Client: The site I am looking at has a tryptophan on a helix, with arginines and valines nearby. It belongs to an Imm70 family immunity protein from Actinomycetes, and the binder is a nanobody.

The target sequence is: MLESTDGQRLLDLGGHELTHSILSIVTVHLQSLLPQVPLAVQFLRFGTCAASDAQETARQLNLVRDALAQVSPEDAIWDLNDRTVLPPWTGNLSPIVTSCANLYTTSDGRDLLWELVVLLTYASVVETSVRVID

The starting nanobody is: QVQLVESGGGLVQAGGSLRLSCAASGFEFSLNPLYWYRQAPGKEREWVAAIDPGGDNTEYADSVKGRFTISRDNAKNTVYLQMNSLKPEDTAVYYCYVLEDGDYWGQGTQVTVSA

Computed backbone of the complex, before any changes:
């Protein structure tokens, strides 16, 4: 789970697999973006963000989301470290999914990347950090 | 360059409704999430609602869920906040916000809800 440290916002991602998959897609399909989004990469990798970094991390994650809108969901990579492992939605992709930008959901069924942008933007404005709990 | 101008605030009795508008210019409106915040006297600025660039995804603070609706019209570069079932605790200055290459806030519009 991710939490703003003021305790006001919580997101349940179910685990690290989804953010790892997002980072895998960026690493393989969006390499030219990587120099522009180091804080978003750090956030996707570790799930933590200091209050002082929240504004720039939110801006960078929105750039990642926009770029993923150009990547077909069929090109998703589940695990860069083992490309033989297929995504769990293989053969069962929802017709609502139009790209890698809206491919991932939180445990309660919300758009994962959208919710992360909202969480980081919140943290930026109220000057709080984001951390992993559990 | 980036300009956000709120309107539609006013005085309303509890249980009433208001619709706020924020006219935006000077950035790629259709590529950016838009946000509403509010600030009551002596309190910190509080997040109210968010809407993604396409208008397909929204999010709300728990205090306003079911009562407020954010929407946008990308052809008019305008974001809206429909506020229903207003309570005295909704009294605040309401701000439109965008994160572009930095923080951009409108000047705000006052909403006052009388008991």
């Amino acid at each position: 789970m991710l939490e703003s440290t003021d305790g006001q916002r919580l997101l349940d991602l179910g685990g690290h697999e989804l953010t790892h998959s997002i980072l895998s897609i960026v690493t393989v399909h969006l390499q030219s973006l990587l120099p522009q989004v180091p804080l978003a990469v750090q956030f996707l990798r570790f799930g933590t963000c200091a209050a002082s970094d929240a504004q720039e991390t939110a801006r960078q994650l929105n750039l990642v989301r926009d770029a993923l809108a150009q990547v077909s969901p069929e090109d998703a990579i589940w695990d860069l470290n083992d490309r033989t492992v297929l995504p769990p939605w293989t053969g069962n992709l929802s017709p609502i999914v139009t790209s890698c930008a809206n491919l991932y959901t939180t445990s309660d069924g919300r758009d994962l990347l959208w919710e992360l942008v909202v969480l980081l933007t919140y943290a930026s404005v109220v000057e709080t950090s984001v951390r992993v709990i559990d | 360059q980036v300009q956000l101008v709120e309107s539609g605030g006013g005085l309303v009795q509890a249980g009433g409704s208001l619709r706020l508008s924020c006219a935006a210019s000077g950035f790629e409106f259709s590529l950016n999430p838009l946000y509403w915040y509010r600030q009551a006297p002596g309190k910190e600025r509080e997040w109210v609602a968010a809407i993604d660039p396409g208008g397909d995804n929204t999010e709300y603070a728990d205090s306003v869920k079911g009562r407020f609706t954010i929407s946008r019209d990308n052809a008019k570069n305008t974001v809206y906040l429909q506020m229903n079932s207003l309570k005295p605790e909704d009294t605040a200055v309401y701000y439109c916000y965008v994160l572009e290459d930095g923080d951009y806030w409108g000047q705000g519009t006052q909403v006052t809800v009388s008991a």

How do they meet?

Consultant: None of these binders has been made or assayed, so structures and outcomes alike are predictions. Numbering is sequential along each chain, with no antibody scheme.

That tryptophan, target Trp114, lies against binder Pro33 in CDR1 and Ala50, Asp52 and Asn57 in CDR2. Binder Asp52 and Glu59 form salt bridges with target Arg65 and Arg110, respectively. Binder Tyr35 hydrogen-bonds to target Thr121, while Tyr37, Tyr97 and Trp105 gather around target Val125. From CDR3, Leu99 and Asp103 reach target Gln55.

Client: What happens with D52E/D103G?

Consultant: The calculation disfavors this candidate. It cannot be placed reliably on the target, so its contacts are unknown. Lengthening Asp52 may disturb its fit against target Arg65 and Trp114, and glycine removes the side chain that hydrogen-bonds to target Gln55. Either could be responsible.

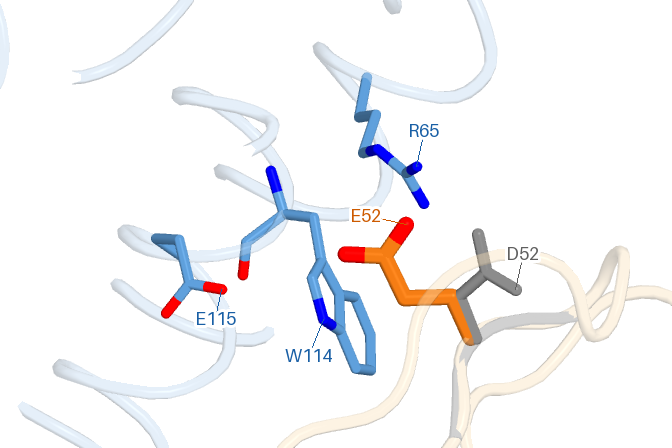
D52E is laid onto the earlier pose near target Arg65, Trp114 and Glu115, with the old side chain gray, the new one orange and target residues blue. Dashes in these pictures mark polar contacts in a single prediction; a bond that most other predictions lack is treated as absent in the text.

Client: And Y35N/I51V?

Consultant: The modelled interface deteriorates, and no dependable pose emerges. Asparagine is probably too short to replace both the hydrogen bond and the ring packing of Tyr35 on target Thr121. Ile51 in CDR2 only grazes target Trp114, which makes the tyrosine the likelier cause.

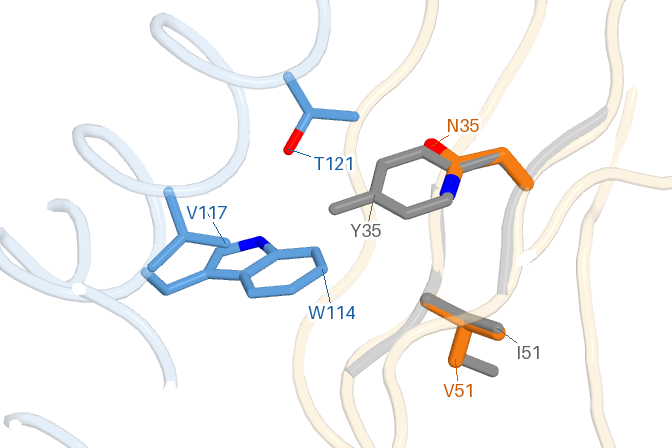
Y35N/I51V is superimposed on the earlier pose beside target Trp114, Val117 and Thr121.

Client: What about D52W/N57M?

Consultant: It is disfavored, so the starting design remains the current lead. Both original residues rest on target Trp114, and Asp52 also pairs with target Arg65. The replacements remove that charge and may crowd the tryptophan, though the placement is too uncertain to tell.

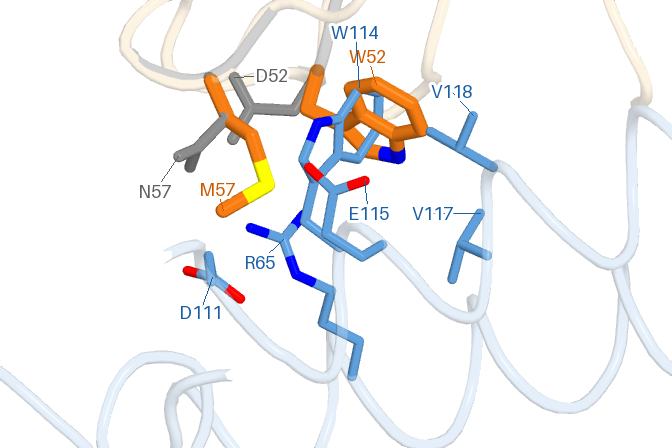
D52W/N57M is overlaid on the earlier pose, with target residues including Arg65, Asp111 and Trp114.

Client: How does P53E/E59D fare?

Consultant: The modelled interface improves, and this becomes the current lead. In CDR2, Pro53 hardly reaches target Arg65, whereas Glu53 forms a salt bridge with it, despite the like charge of target Asp66 nearby. The shorter Asp59 gives up packing on target Val118 but pairs with target Arg9 as well as Arg110, still close to Glu115.

Elsewhere, binder Asp52 loses its bridge to Arg65 and Pro33 leaves target Asn62, while binder Ala50 and Tyr97 gain packing on target Val118 and Thr121, respectively. Better pairing with the arginines plausibly explains the gain, but neither change can take sole credit.

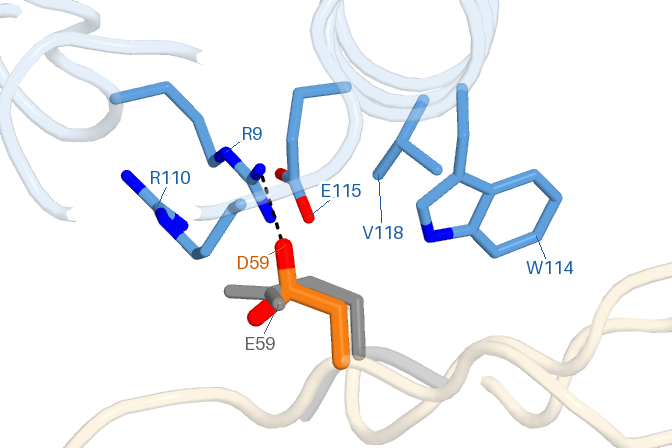
E59D is shown among target Arg9, Arg110, Trp114, Glu115 and Val118.

Client: What does I51V/D103A do?

Consultant: It is favored by the calculation, and both changes carry forward. Val51 brushes target Trp114 much as isoleucine does, while Ala103 loses the hydrogen bond to target Gln55 and keeps only a faint touch. The contacts do not explain the gain, but that bond is evidently dispensable here.

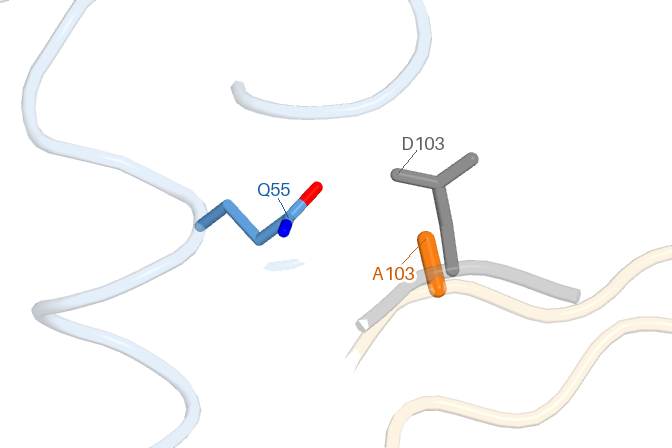
D103A is shown beside target Gln55.

Client: And Y35A/D52P?

Consultant: The modelled interface deteriorates sharply, with no trustworthy placement. Alanine removes the ring and hydroxyl that meet target Thr121, and proline may distort the CDR2 backbone beside target Trp114. As with Y35N, losing the tyrosine is suspect, but a second change clouds the reading.

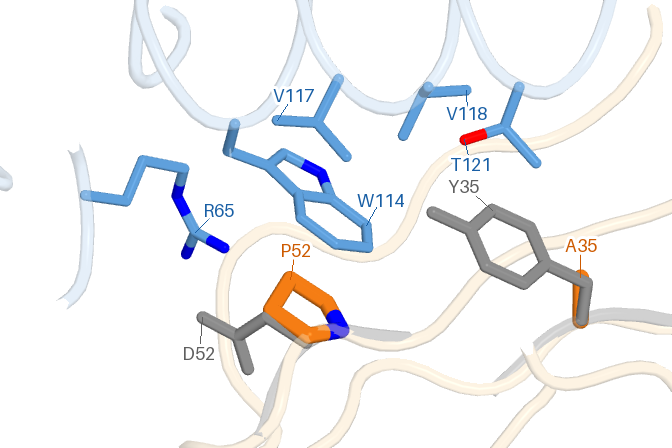
Y35A/D52P is laid onto the earlier pose near target Arg65, Trp114 and Thr121.

Client: How about D52E/L99I?

Consultant: This candidate is disfavored. Glu52 keeps the packing on target Trp114 and adds a salt bridge to Arg65, but approaches the negative charge of target Asp111. Ile99 stays on target Gln55 and trades target Ala58 for Arg59 and Thr121, while binder Ala50 loses target Val118. Repulsion or shifted packing may outweigh the added bridge.

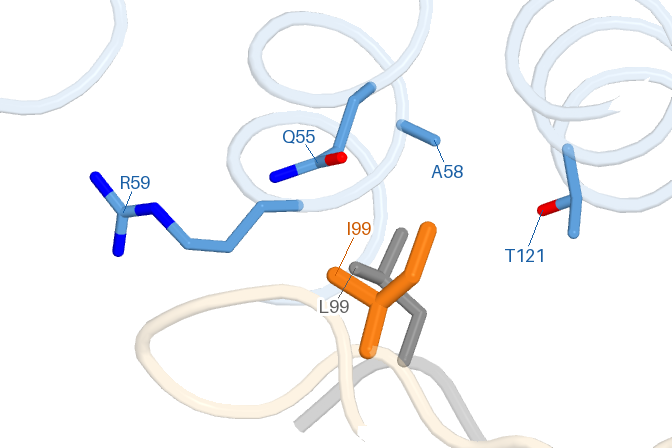
L99I appears with target Gln55, Ala58, Arg59 and Thr121.

Client: What comes of T58S/D59E, in CDR2?

Consultant: The calculation disfavors it. Ser58 still skims target Trp114 but loses threonine's light touch on Glu115. Glu59 keeps target Arg110, loses Arg9 and presses against the like-charged Glu115. Binder Trp47 and Ala50 also come away from target Val118. The shorter acid seems to fit these arginines better, although the serine may contribute.

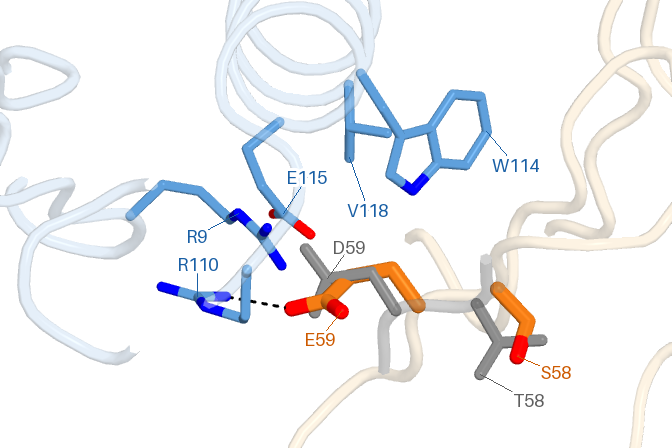
T58S/D59E is shown with target Arg9, Arg110, Trp114, Glu115 and Val118.

Client: And E100I alone?

Consultant: The modelled interface is essentially unchanged, and the current lead keeps Glu100. Either side chain at this CDR3 position only grazes target Arg59, so the charge appears to matter little.

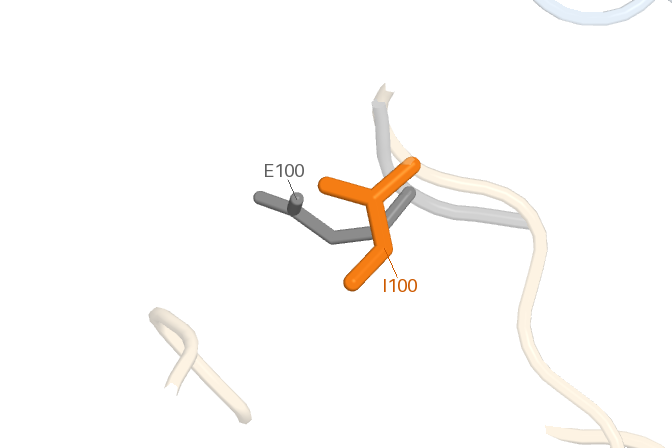
E100I is shown with no target residue close enough to draw.

Client: What about A50D?

Consultant: It is strongly disfavored, and no reliable pose is found. Ala50 tucks against target Trp114 and Val118. Aspartate would put a larger, charged group on that nonpolar surface, probably shedding water without gaining a compensating partner.

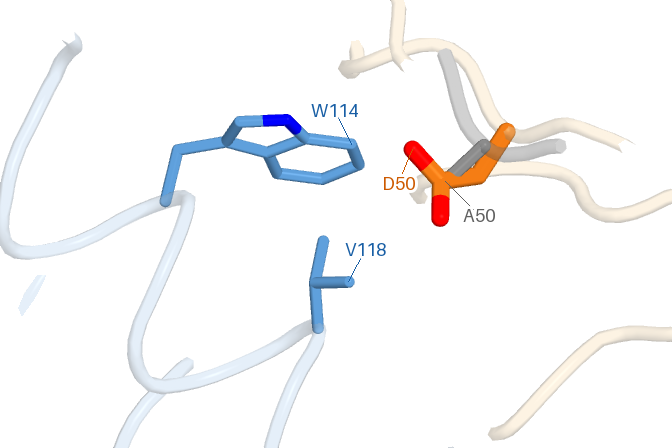
A50D is superimposed on the earlier pose beside target Trp114 and Val118.

Client: How does G54S do?

Consultant: The calculation favors it, and Ser54 joins the current lead. Neither residue makes a lasting contact with the target, so the contacts offer no explanation. Serine might restrict the flexibility of CDR2, but that is conjecture.

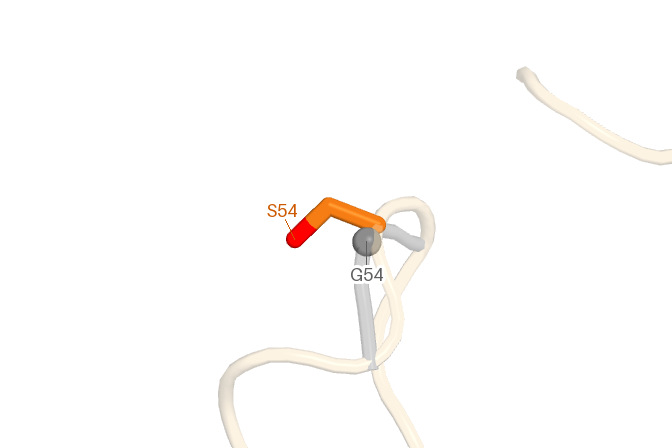
G54S is shown with no target residue within drawing range.

Client: And E53P/Y97F?

Consultant: The modelled interface deteriorates greatly. Restoring proline removes the salt bridge from position 53 to target Arg65, and although binder Asp52 picks that arginine up again, this does not rescue the candidate. In CDR3, Phe97 keeps target Val125 but, lacking the hydroxyl, no longer rests on Thr121. Either loss, or both, could account for the result.

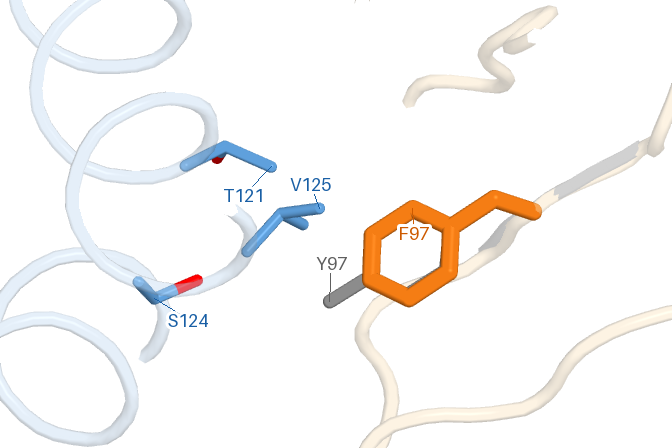
Y97F appears beside target Thr121, Ser124 and Val125.

Client: What happens with L34M/G102D?

Consultant: This pair is favored and carried forward. In CDR3, Gly102 scarcely meets target Gln55, whereas Asp102 hydrogen-bonds to it, a carboxylate being a natural acceptor for the glutamine amide. Position 34 in CDR1 has no persistent target contact with either residue. The new bond is the visible explanation, though methionine could act within the nanobody.

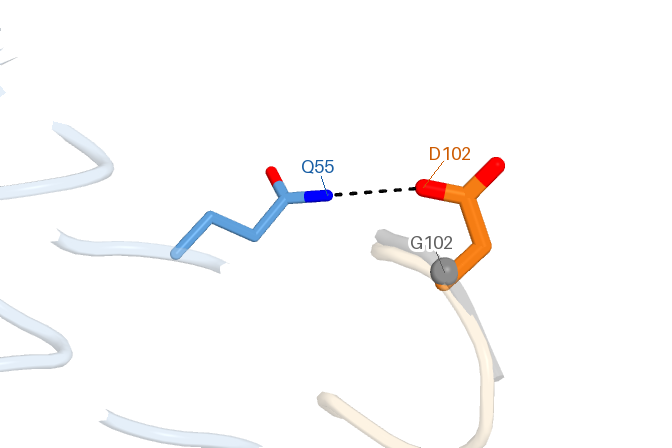
G102D is shown next to target Gln55.

Client: How about D52E/D56G?

Consultant: The calculation rates it about level, and the current lead stays. Glu52 remains on target Trp114 and nears the like-charged Asp111, this time without bridging to Arg65. Position 56 in CDR2 holds no steady contact before or after, but binder Asn57 gains a hydrogen bond to target Asp111, which may offset the repulsion.

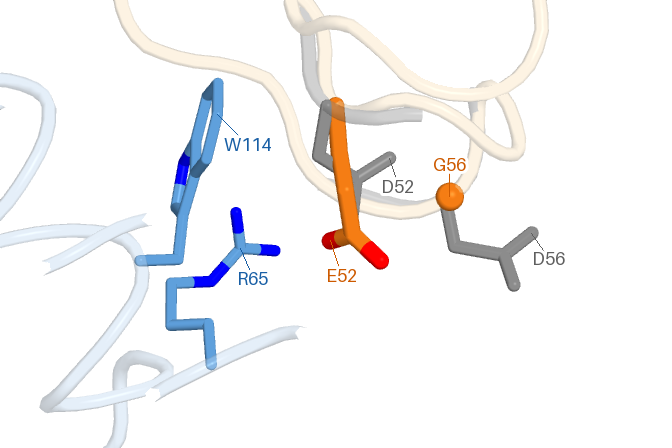
D52E/D56G is shown with target Arg65 and Trp114.

Client: And D52E/E100I?

Consultant: The modelled interface deteriorates. Glu52 keeps target Trp114 and gains a bridge to Arg65, again close to Asp111, while Ile100, like glutamate, only brushes target Arg59. Since E100I alone is neutral in an earlier lead, Glu52 is the likelier cause, perhaps through charge repulsion.

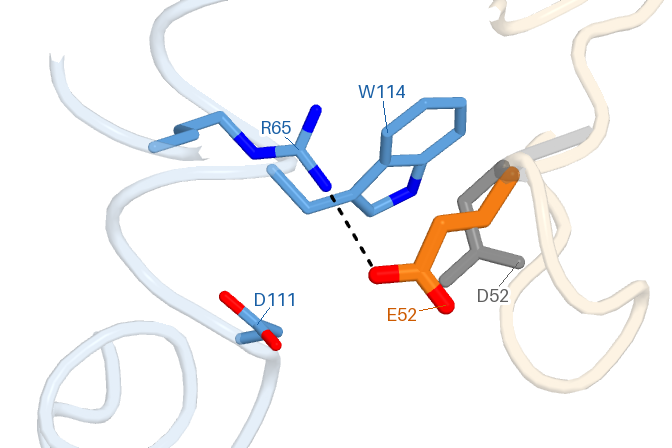
D52E appears among target Arg65, Asp111 and Trp114.

Client: Which design comes out best overall?

Consultant: The one carrying L34M/I51V/P53E/G54S/E59D/G102D/D103A. The calculation favors it over the start by a wide margin, and its interface is predicted with confidence.

Its sequence is: QVQLVESGGGLVQAGGSLRLSCAASGFEFSLNPMYWYRQAPGKEREWVAAVDESGDNTDYADSVKGRFTISRDNAKNTVYLQMNSLKPEDTAVYYCYVLEDDAYWGQGTQVTVSA

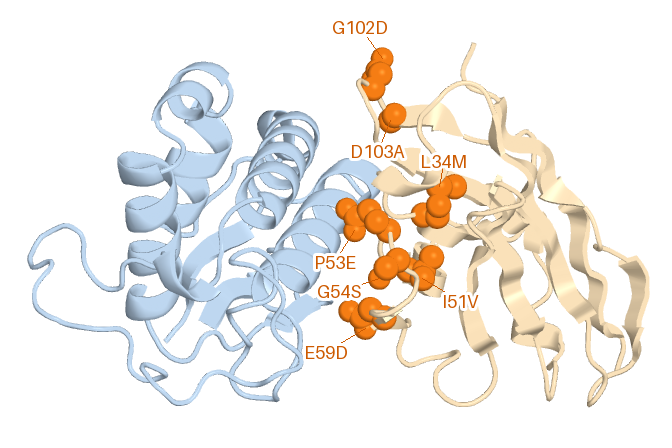
The whole final complex is shown with the target pale blue, the binder pale orange and side chains that differ from the start as orange spheres.

Client: So what does this target want from a binder?

Consultant: The predictions favor compact side chains around target Trp114, supplied by binder Pro33, Ala50, Asp52 and Asn57. Aromatic residues cover the neighboring surface: binder Tyr35 and Tyr97 on target Thr121, Tyr97 with framework Tyr37 and Trp105 on target Val125, and framework Trp47 on target Arg9, Val118 and Tyr122.

They also favor acids of suitable reach: binder Glu53 for target Arg65, Asp59 for target Arg9 and Arg110, and Asp102 for target Gln55, with binder Leu99 packed alongside. Binder Ser54 helps for reasons the contacts leave open.

The clearest thing to avoid is an acid at binder position 50. Paired changes also argue against shrinking Tyr35, enlarging or rigidifying Asp52, lengthening Asp59, or losing Glu53 together with the Tyr97 hydroxyl. An added salt bridge does not assure better predicted binding here, possibly because the target's arginines have acidic neighbors of their own.